# Antibody Fv variants against ribosome-binding factor A

Target, ribosome-binding factor A from Chloroflexota: MTWRMERVNSTLRQEISSIILTVLKDPKLASIVSVIDVDTTKDLRSAKVYVSIYGDTNTKRSTVKALNNASGFISKNISKKLKIKTTPALKFRVDNSISDGSLLTQKISQIVTGNDYEENRT

Starting antibody Fv: VH: QVQLVQSGAEVKKPGASVKVSCKASGYTSEHSKINWMRQAPGQGLEWMGWIKTKRGTTEYADKFQGRVTFTLDTSISTAYMELSRLRSDDTAVYYCARADPDLFDALLYWGQGTLVTVSS VL: DVVMTQSPLSLPVTLGQPASISCRSSQSLLASFGKNLLHWYLQKPGQSPQLLIYLASNRLSGVPDRFSGSGSGTDFTLKISRVEAEDVGVYYCMQTLDPPHTFGQGTKLEIK

Predicted complex (target, then binder):
């Protein structure tokens, strides 16, 4: 067993989160986007980036599109910051935090992601 | 209320296997990690590994590699931990816990624990 | 692997008095996005562990405000301003910055 890939995933998760917060200069993105998980291929050529986005379906769709349009810029900043020769090509996907339709489950989900989410972003 | 409910206590002989279930009820995130820990009598928590719920990808602590297997049955929202070739020092309470990705993998929800006793 | 070291391992406290638990990590837990990936749990006698503090200083909803977490980098502290009987148990710190995720040894809090 090797922890190499999980350490790569953890590092990318941190750096992508940092770039969304500080480099993209869109405070609206920083307030509504959380990086949930990163899955990098073993050859280090690509990575799927799962994000949680606060908002309705249209907001989620447009935000993912913006992140994917900026993926080359994000990869380049990671490469410069980490001083590595290659950074995986990033593909952003929405994490669907699916709850069954009970009102209590939705309220618990909103409490956990709402208040703590804002603190985690700042 | 979100809960993780584990299967009941087990008594096993050395050399046997045990399979502990961990059923989630209520809310479940698509991208979470179900962690497994154990706690021998009078000792601290020992991390055994995790399984990612979306893809079933597993990571095992080196100590357990080759003896433990994590699986999922997503149709009933249940994760399983199977530990083989049991020894007396495997006697412990086994816990499942769900990492919350919005809390950067803090273990927000814990099962009640399953006592596994290994004795001859 | 990141080593988590707690002190003290045993903490007898008089009811109503403050308590303080230290957790040190072998490497910085400050993520590049500015959060410390360090969490605190309480395991009451006969119970499962429960999350108290996440990201070093954030109290989980429902946790009494007499609990507070502080620290950054490699040094973290959990404080209880006035210990109550229900606070008895074993406290664990845990890091989630670098896999494998690791726990401290535990601090057993007892009323003397």
């Amino acid at each position: 067993m090797t922890w190499r890939m999980e350490r790569v995933n953890s590092t990318l998760r941190q750096e992508i989160s940092s770039i969304i917060l500080t480099v993209l200069k869109d405070p609206k993105l920083a307030s509504i986007v959380s990086v949930i998980d990163v899955d990098t291929t073993k050859d280090l050529r690509s990575a799927k980036v799962y994000v949680s986005i606060y908002g309705d379906t249209n907001t989620k769709r447009s935000t993912v599109k913006a992140l994917n349009n900026a993926s080359g810029f994000i990869s380049k900043n990671i490469s410069k910051k980490l001083k590595i020769k290659t950074t995986p090509a990033l593909k952003f996907r929405v994490d669907n935090s699916i709850s069954d339709g009970s009102l209590l489950t939705q309220k618990i989900s909103q409490i956990v992601t709402g208040n703590d989410y804002e603190e985690n972003r700042t | 209320q979100v809960q993780l409910v584990q299967s009941g206590a087990e008594v096993k002989k050395p050399g046997a296997s045990v399979k502990v279930s961990c059923k989630a009820s209520g809310y479940t995130s698509e991208h979470s990690k179900i962690n497994w820990m154990r706690q021998a009598p009078g000792q601290g928590l020992e991390w055994m590994g995790w399984i990612k719920t979306k893809r079933g990808t597993t990571e095992y602590a080196d100590k357990f590699q080759g003896r433990v297997t994590f699986t999922l049955d997503t149709s009933i929202s249940t994760a399983y931990m199977e530990l083989s070739r049991l020894r007396s020092d495997d006697t412990a309470v086994y816990y499942c816990a769900r990492a919350d990705p919005d809390l950067f993998d803090a273990l927000l929800y814990w099962g009640q624990g399953t006592l596994v006793t290994v004795s001859s | 692997d990141v080593v988590m070291t707690q002190s003290p391992l045993s903490l007898p406290v008089t009811l109503g008095q403050p308590a303080s638990i230290s957790c040190r990590s072998s490497q910085s837990l400050l993520a590049s996005f500015g959060k410390n990936l360090l969490h605190w749990y309480l395991q009451k006698p006969g119970q499962s562990p429960q999350l108290l503090i996440y990201l070093a200083s954030n109290r989980l909803s429902g946790v009494p405000d007499r609990f507070s977490g502080s620290g950054s980098g490699t040094d973290f502290t959990l404080k209880i301003s006035r210990v109550e009987a229900e606070d008895v148990g074993v406290y664990y710190c845990m890091q989630t910055l670098d896999p494998p995720h690791t726990f401290g040894q535990g601090t057993k809090l007892e009323i003397k």

In the starting model, the light chain lay along the target's N-terminal helix, from Arg7 to Ser18. The heavy chain met Glu6 and Arg13 of that helix, strand residues Ile36, Asp37, Asp39 and Tyr50, and the loop from Asp95 to Ser99. Both chains touched target Trp3.

All structures and binding effects here were computed, and none was tested experimentally. Numbering runs sequentially along each chain, without an antibody numbering scheme.

## Round 1: light-chain Pro100Val

Light-chain Pro100, in CDR-L3, rested against target Trp3. Checked in silico, Pro100Val looked like a large binder upgrade and was carried forward.

The valine packed against target Arg4 instead, and the Fv repositioned. Heavy-chain His31 reached target Ile36, and the backbone of heavy-chain Tyr60 hydrogen-bonded to Arg4, while light-chain Pro99 lost its backbone bond to target Arg7. Replacing one of two consecutive prolines may have relaxed the loop enough for both chains to sit better.

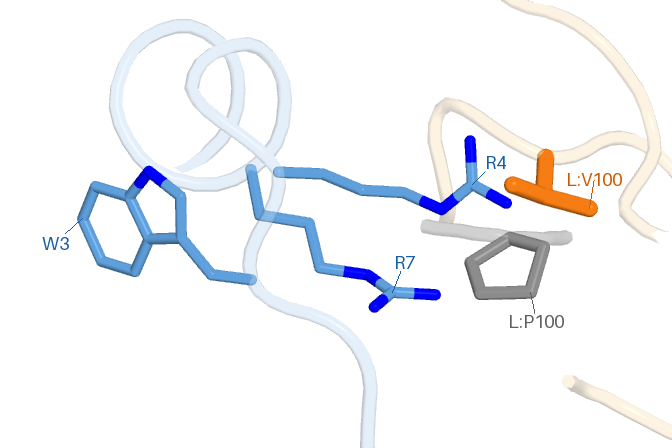
Light-chain Pro100Val beside target Trp3, Arg4 and Arg7, with the old side chain gray, the new one orange and target residues blue. Only one of the repeated predictions is pictured each time, with dashes for its possible hydrogen bonds; the text counts only contacts that most of the models share.

## Round 2: light-chain Leu97Tyr

Light-chain Leu97, in CDR-L3, hydrogen-bonded to target Ser10 through its backbone. With Leu97Tyr in place, predicted binding stayed level, so leucine remained.

Tyrosine preserved that bond and leaned on target Gln14. CDR-L1 already covered this glutamine, which may have left little to gain.

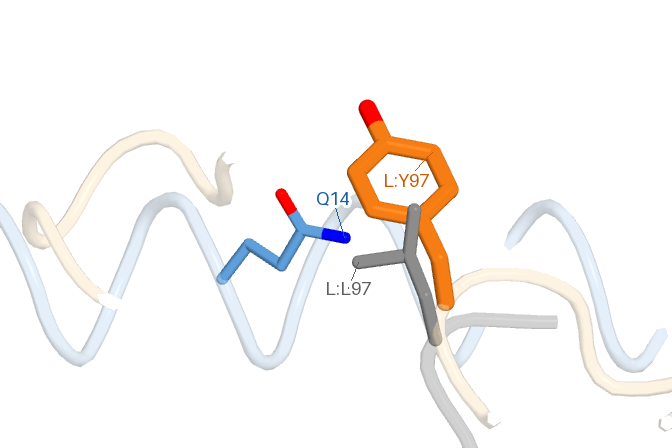
Light-chain Leu97Tyr with target Gln14.

## Round 3: light-chain Asn58Phe

Light-chain Asn58, in CDR-L2, only grazed target Asp116. No effect on affinity was expected from Asn58Phe, and it was set aside.

The ring lay against target Tyr117 and Glu118. These sit near the C terminus, in a polar stretch that may be too mobile to reward extra packing.

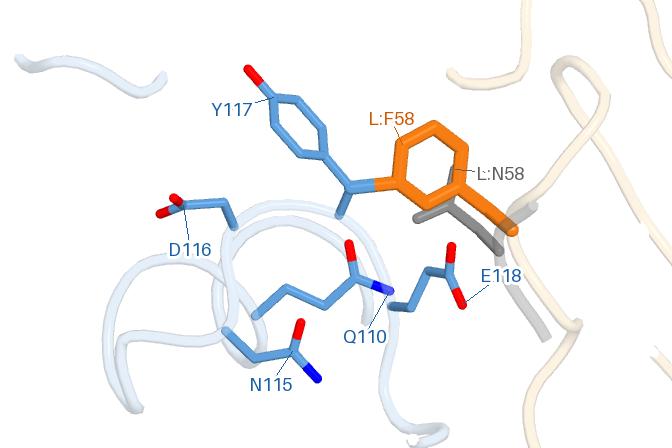
Light-chain Asn58Phe with target Asp116, Tyr117 and Glu118.

## Round 4: heavy-chain Tyr109Phe

Heavy-chain Tyr109, in CDR-H3, had no consistent contact with the target. In silico, Tyr109Phe looked like a wash and was not kept.

Phenylalanine found no partner either, suggesting that the deleted hydroxyl had contributed little to the interface.

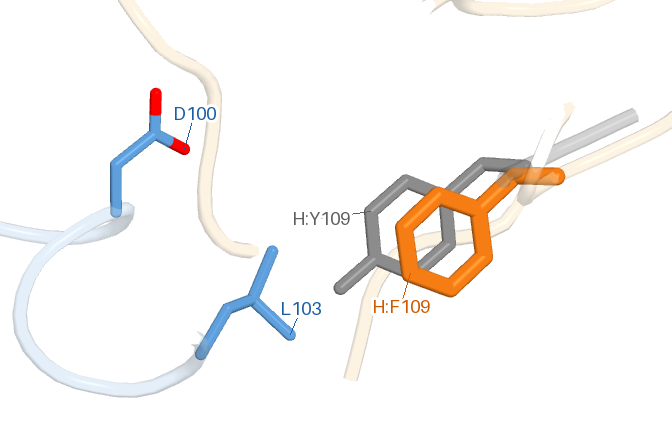
Heavy-chain Tyr109Phe with target Asp100 and Leu103.

## Round 5: light-chain Tyr54Gln + Ser61Asn

Light-chain framework residue Tyr54 hydrogen-bonded to target Gln110, while Ser61 in CDR-L2 had no lasting partner. With Tyr54Gln + Ser61Asn in place, modelled binding held level, and the best design so far was unchanged.

The new glutamine only brushed target Gln106, the asparagine stayed free, and light-chain Ser32 gained packing on target Gln14. The bond to Gln110 was probably either worth little or offset by the adjusted pose.

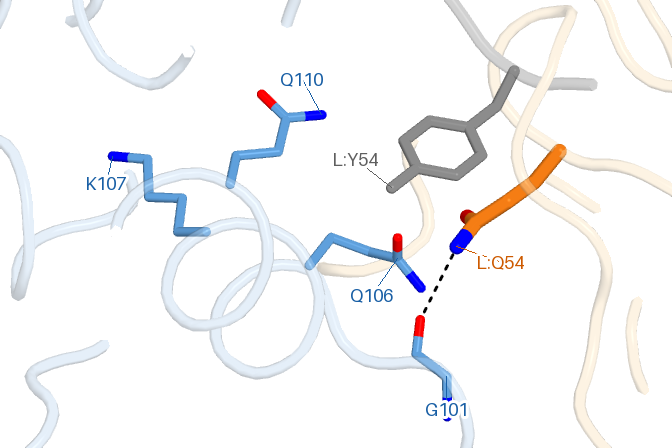
Light-chain Tyr54Gln with target Gln106, Lys107 and Gln110.

## Round 6: light-chain Leu60Asn + Pro99Arg

Light-chain Leu60, in CDR-L2, skimmed target Gln110, whereas Pro99 in CDR-L3 nestled against target Glu6, Arg7 and Ser10. The predicted effect of Leu60Asn + Pro99Arg on affinity was strongly detrimental, and both were dropped.

The complex could not be modelled reliably, so no new contacts could be read. Pro99Arg was the likelier cause, since it exchanged a compact ring fitted to the helix for a long, positive side chain next to target Arg7. The pairing left that unproven.

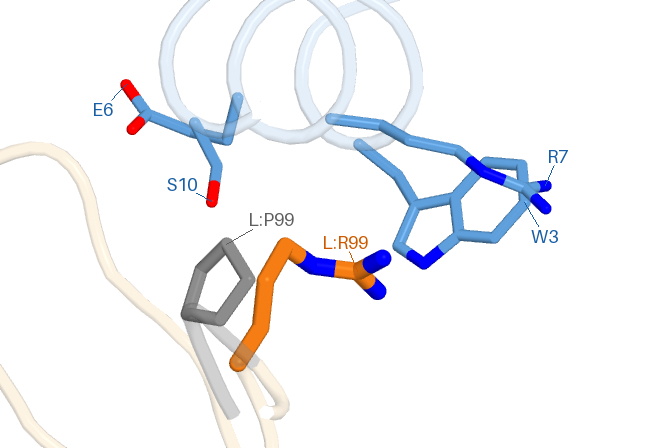
Light-chain Pro99Arg with target Trp3, Glu6, Arg7 and Ser10.

## Round 7: light-chain Ser61Gln

Light-chain Ser61 did not engage the target in the best design so far. Checked computationally, Ser61Gln looked neutral, and serine stayed.

Glutamine, like asparagine before it, made no stable contact. This part of CDR-L2 apparently lay outside the working interface.

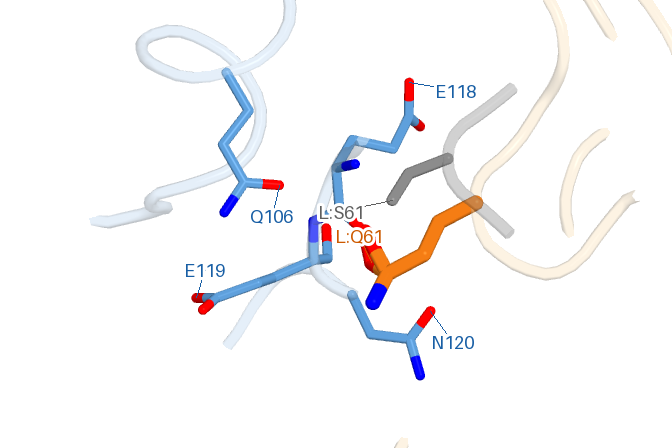
Light-chain Ser61Gln with target Gln106, Glu118, Glu119 and Asn120.

## Round 8: heavy-chain Lys52Arg

Heavy-chain Lys52, in CDR-H2, formed salt bridges with target Glu6 and Asp37. With Lys52Arg in place, computed binding stayed about level, so lysine was retained.

Arginine kept both bridges. Target Asp37 also gained a hydrogen bond from heavy-chain His31 and a salt bridge from heavy-chain Arg55, but heavy-chain Tyr60 lost its backbone bond to target Arg4. These changes may have cancelled, with either positive side chain suiting the acidic patch.

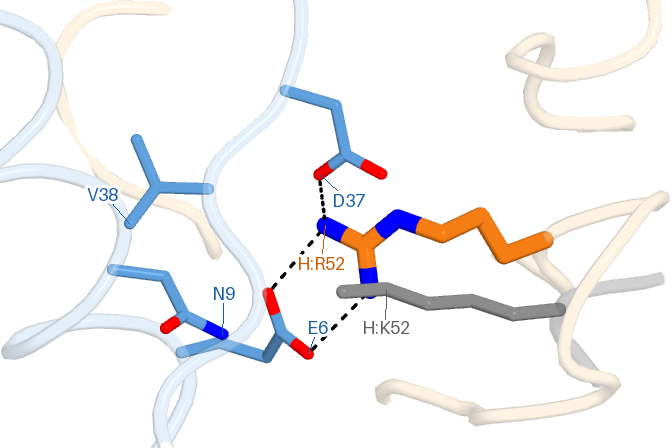
Heavy-chain Lys52Arg with target Glu6, Asn9, Asp37 and Val38.

## Round 9: heavy-chain Tyr109Trp + light-chain Leu60Gln

Heavy-chain Tyr109 had no regular target partner, and light-chain Leu60 made only glancing contact with target Gln110. Tyr109Trp + Leu60Gln had essentially no expected effect on affinity, and neither was adopted.

Neither replacement held a contact with the target. Ring size at the first position and polarity at the second seemed to matter little.

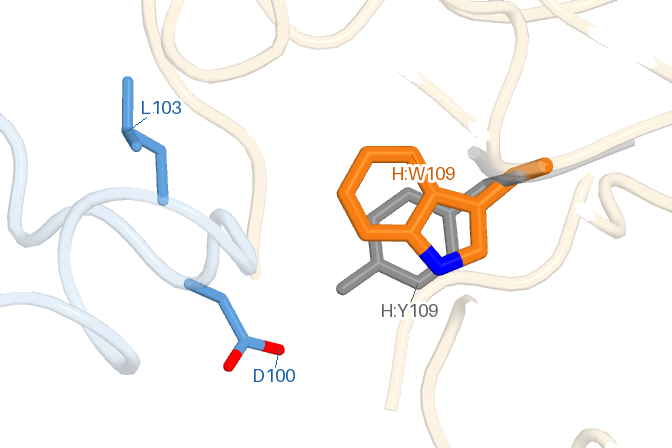
Heavy-chain Tyr109Trp with target Asp100 and Leu103.

## Round 10: heavy-chain Phe104Trp + light-chain Lys35Asp

Heavy-chain Phe104, in CDR-H3, lay against target Arg13, and light-chain Lys35, in CDR-L1, just reached target Arg121 and Thr122. In silico, Phe104Trp + Lys35Asp looked like a severe binder downgrade and was discarded.

No trustworthy pose emerged, so contacts could not explain the loss. The larger ring and the charge reversal in a helix-binding loop were not separated by this round.

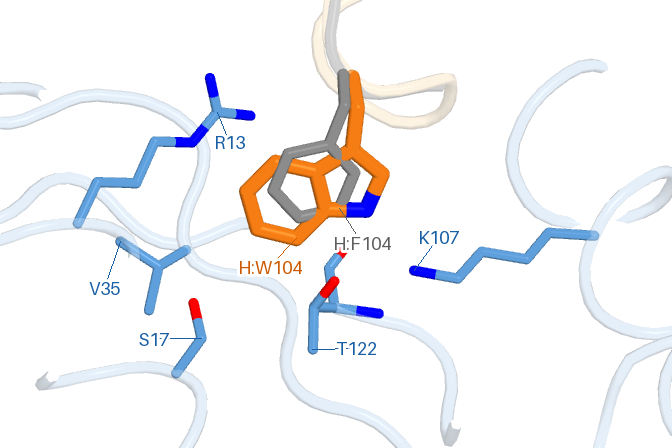
Heavy-chain Phe104Trp, laid onto the earlier design's pose, with target Arg13, Ser17 and Val35.

## Round 11: heavy-chain Lys54Phe + Phe104Trp

Heavy-chain Lys54, in CDR-H2, had no persistent target contact, while heavy-chain Phe104 touched target Arg13. With Lys54Phe + Phe104Trp in place, predicted binding rose, and both joined the best design so far.

The new phenylalanine met target Tyr50, and the tryptophan spread across target Arg13, Gln14 and Ser17. Broader aromatic packing plausibly helped, although neither mutation was tried alone. Because tryptophan was accommodated here, light-chain Lys35Asp became the likelier source of the previous round's loss.

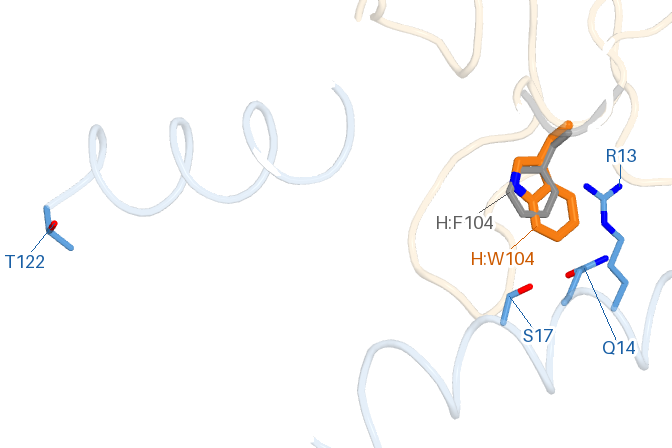
Heavy-chain Phe104Trp with target Arg13, Gln14 and Ser17.

## Round 12: heavy-chain Ser29Arg + Asp102Leu

Heavy-chain Ser29, in CDR-H1, touched target Ile98. Heavy-chain Asp102, in CDR-H3, hydrogen-bonded to target Ser34 and lay against target Leu103. The computed effect of Ser29Arg + Asp102Leu on affinity was beneficial, and the pair was carried forward.

Arginine formed a salt bridge with target Asp95, and leucine settled on target Ile36. Heavy-chain His31 left Ile36 and gained a backbone hydrogen bond to Asp95. A positive charge may have eased repulsion between Asp95 and heavy-chain Glu30, while leucine offered Ile36 a nonpolar partner. Either or both could account for the gain.

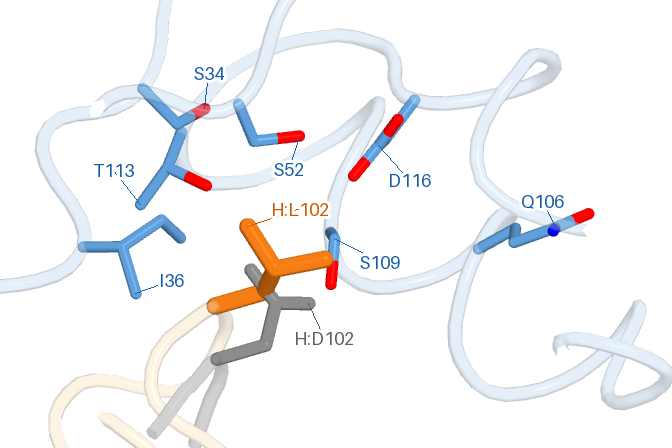
Heavy-chain Asp102Leu with target Ser34, Ile36 and Ser52.

## Round 13: light-chain Tyr54Thr

By this stage, light-chain Tyr54 no longer held a contact with the target. Modelled in silico, Tyr54Thr looked like a wash, and tyrosine stayed.

Threonine was equally unengaged. Together with the earlier glutamine variant, this suggested that the interface did not depend on a ring here.

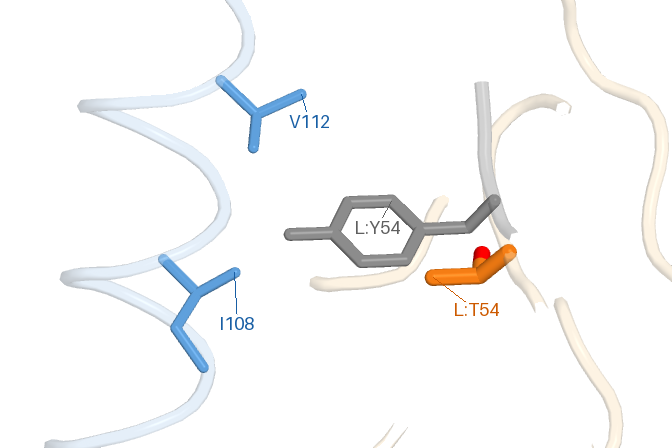
Light-chain Tyr54Thr with target Ile108 and Val112.

## Round 14: heavy-chain Asp100Thr + light-chain Ser32Gln

Heavy-chain Asp100, in CDR-H3, lacked a stable target contact. Light-chain Ser32, in CDR-L1, hydrogen-bonded through its hydroxyl to target Glu15 and the Gln14 backbone, and through its own backbone to target Gln14 and Ser18. With Asp100Thr + Ser32Gln in place, predicted binding fell, and both were rejected.

Threonine found no partner. Glutamine kept the bonds made by its backbone but replaced the hydroxyl's bonds with simple packing. Farther away, heavy-chain Thr28, Arg29 and Glu30 lost polar links to target Ile98, Asp95 and Asn96, respectively. The longer side chain may have nudged the Fv out of register, though removing the aspartate could also have reshaped CDR-H3.

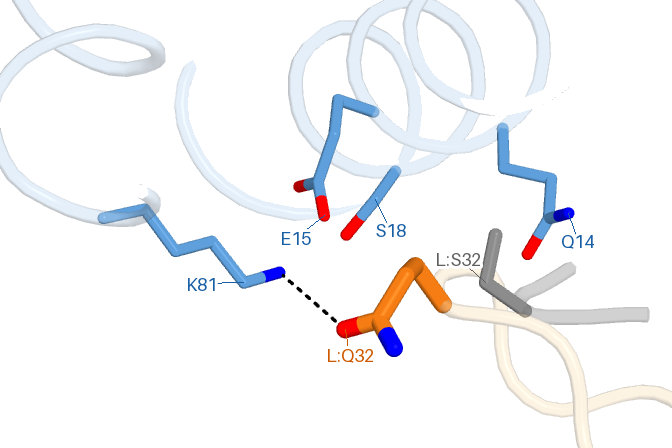
Light-chain Ser32Gln with target Gln14, Glu15, Ser18 and Lys81.

## Round 15: light-chain Leu97Trp

Light-chain Leu97 still reached target Ser10 through a backbone hydrogen bond. No change in affinity was predicted for Leu97Trp, and it was left out.

Tryptophan kept that bond and added nothing. With leucine, tyrosine and tryptophan all faring alike, this position probably worked through its backbone.

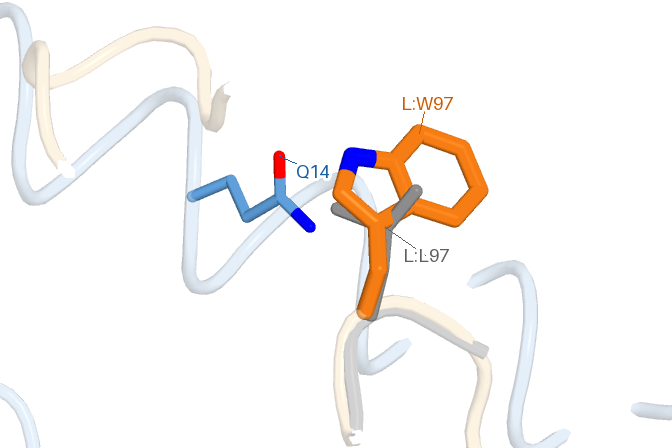
Light-chain Leu97Trp with target Gln14.

## Round 16: heavy-chain Thr28Asn + Thr57Asn

Heavy-chain Thr28, in CDR-H1, shared a backbone-to-backbone hydrogen bond with target Ile98, and Thr57 in CDR-H2 grazed target Glu6. Checked in silico, Thr28Asn + Thr57Asn looked like an even trade and was not kept.

The backbone bond survived, heavy-chain Asn57 only brushed target Glu6 and Asp39, and heavy-chain Arg29 gained packing on target Ser97. Neither threonine side chain appeared essential.

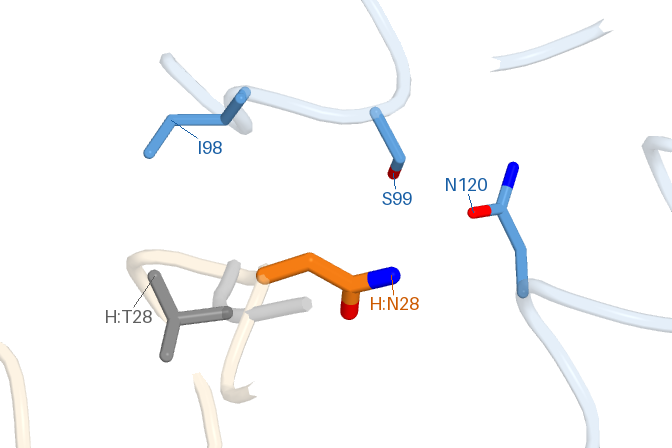
Heavy-chain Thr28Asn with target Ile98, Ser99 and Asn120.

## The resulting design

The best design overall came from round 12 and combined light-chain Pro100Val with heavy-chain Ser29Arg + Lys54Phe + Asp102Leu + Phe104Trp. It was predicted to bind far better than the start, with a confidently modelled interface.

Final sequence: VH: QVQLVQSGAEVKKPGASVKVSCKASGYTREHSKINWMRQAPGQGLEWMGWIKTFRGTTEYADKFQGRVTFTLDTSISTAYMELSRLRSDDTAVYYCARADPLLWDALLYWGQGTLVTVSS VL: DVVMTQSPLSLPVTLGQPASISCRSSQSLLASFGKNLLHWYLQKPGQSPQLLIYLASNRLSGVPDRFSGSGSGTDFTLKISRVEAEDVGVYYCMQTLDPVHTFGQGTKLEIK

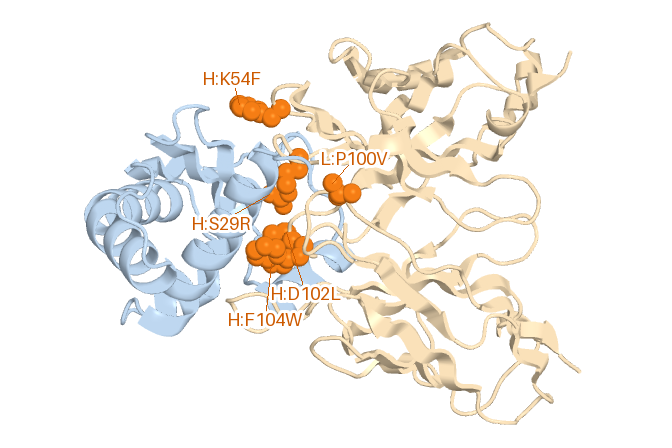
The whole final complex, with the target pale blue, the binder pale orange and side chains that differ from the start as orange spheres.

## What this target wants from a binder

Along the target helix, the predictions favored a close fit: compact light-chain Pro99 against Glu6, Arg7 and Ser10, small hydrogen-bonding light-chain Ser32 at Gln14 and Glu15, and aromatic light-chain Phe33 and heavy-chain Trp104 around Gln14 and Ser17. Acidic side chains met the helix's arginines, with light-chain Asp1 and Asp98 at Arg7 and heavy-chain Asp105 at Arg13. Valine at light-chain 100, beside target Arg4, gave the only predicted gain traceable to one mutation.

On the target's acidic patches, the models favored positive partners: lysine or arginine at heavy-chain 52 for Glu6 and Asp37, heavy-chain Arg55 for Asp39, and heavy-chain Arg29 for Asp95. Nonpolar heavy-chain Leu102 covered target Ile36, and CDR-H1 backbone bonds held target Asn96 and Ile98. The role of heavy-chain Phe54 was less certain, as its contact with target Tyr50 did not appear in the final interface.

The predictions argued against light-chain Pro99Arg, Lys35Asp and Ser32Gln, although each was tried only alongside another mutation. They offered no reward for enlarging light-chain 97, changing the ring at heavy-chain 109, or reaching from CDR-L2 toward the target's C-terminal stretch.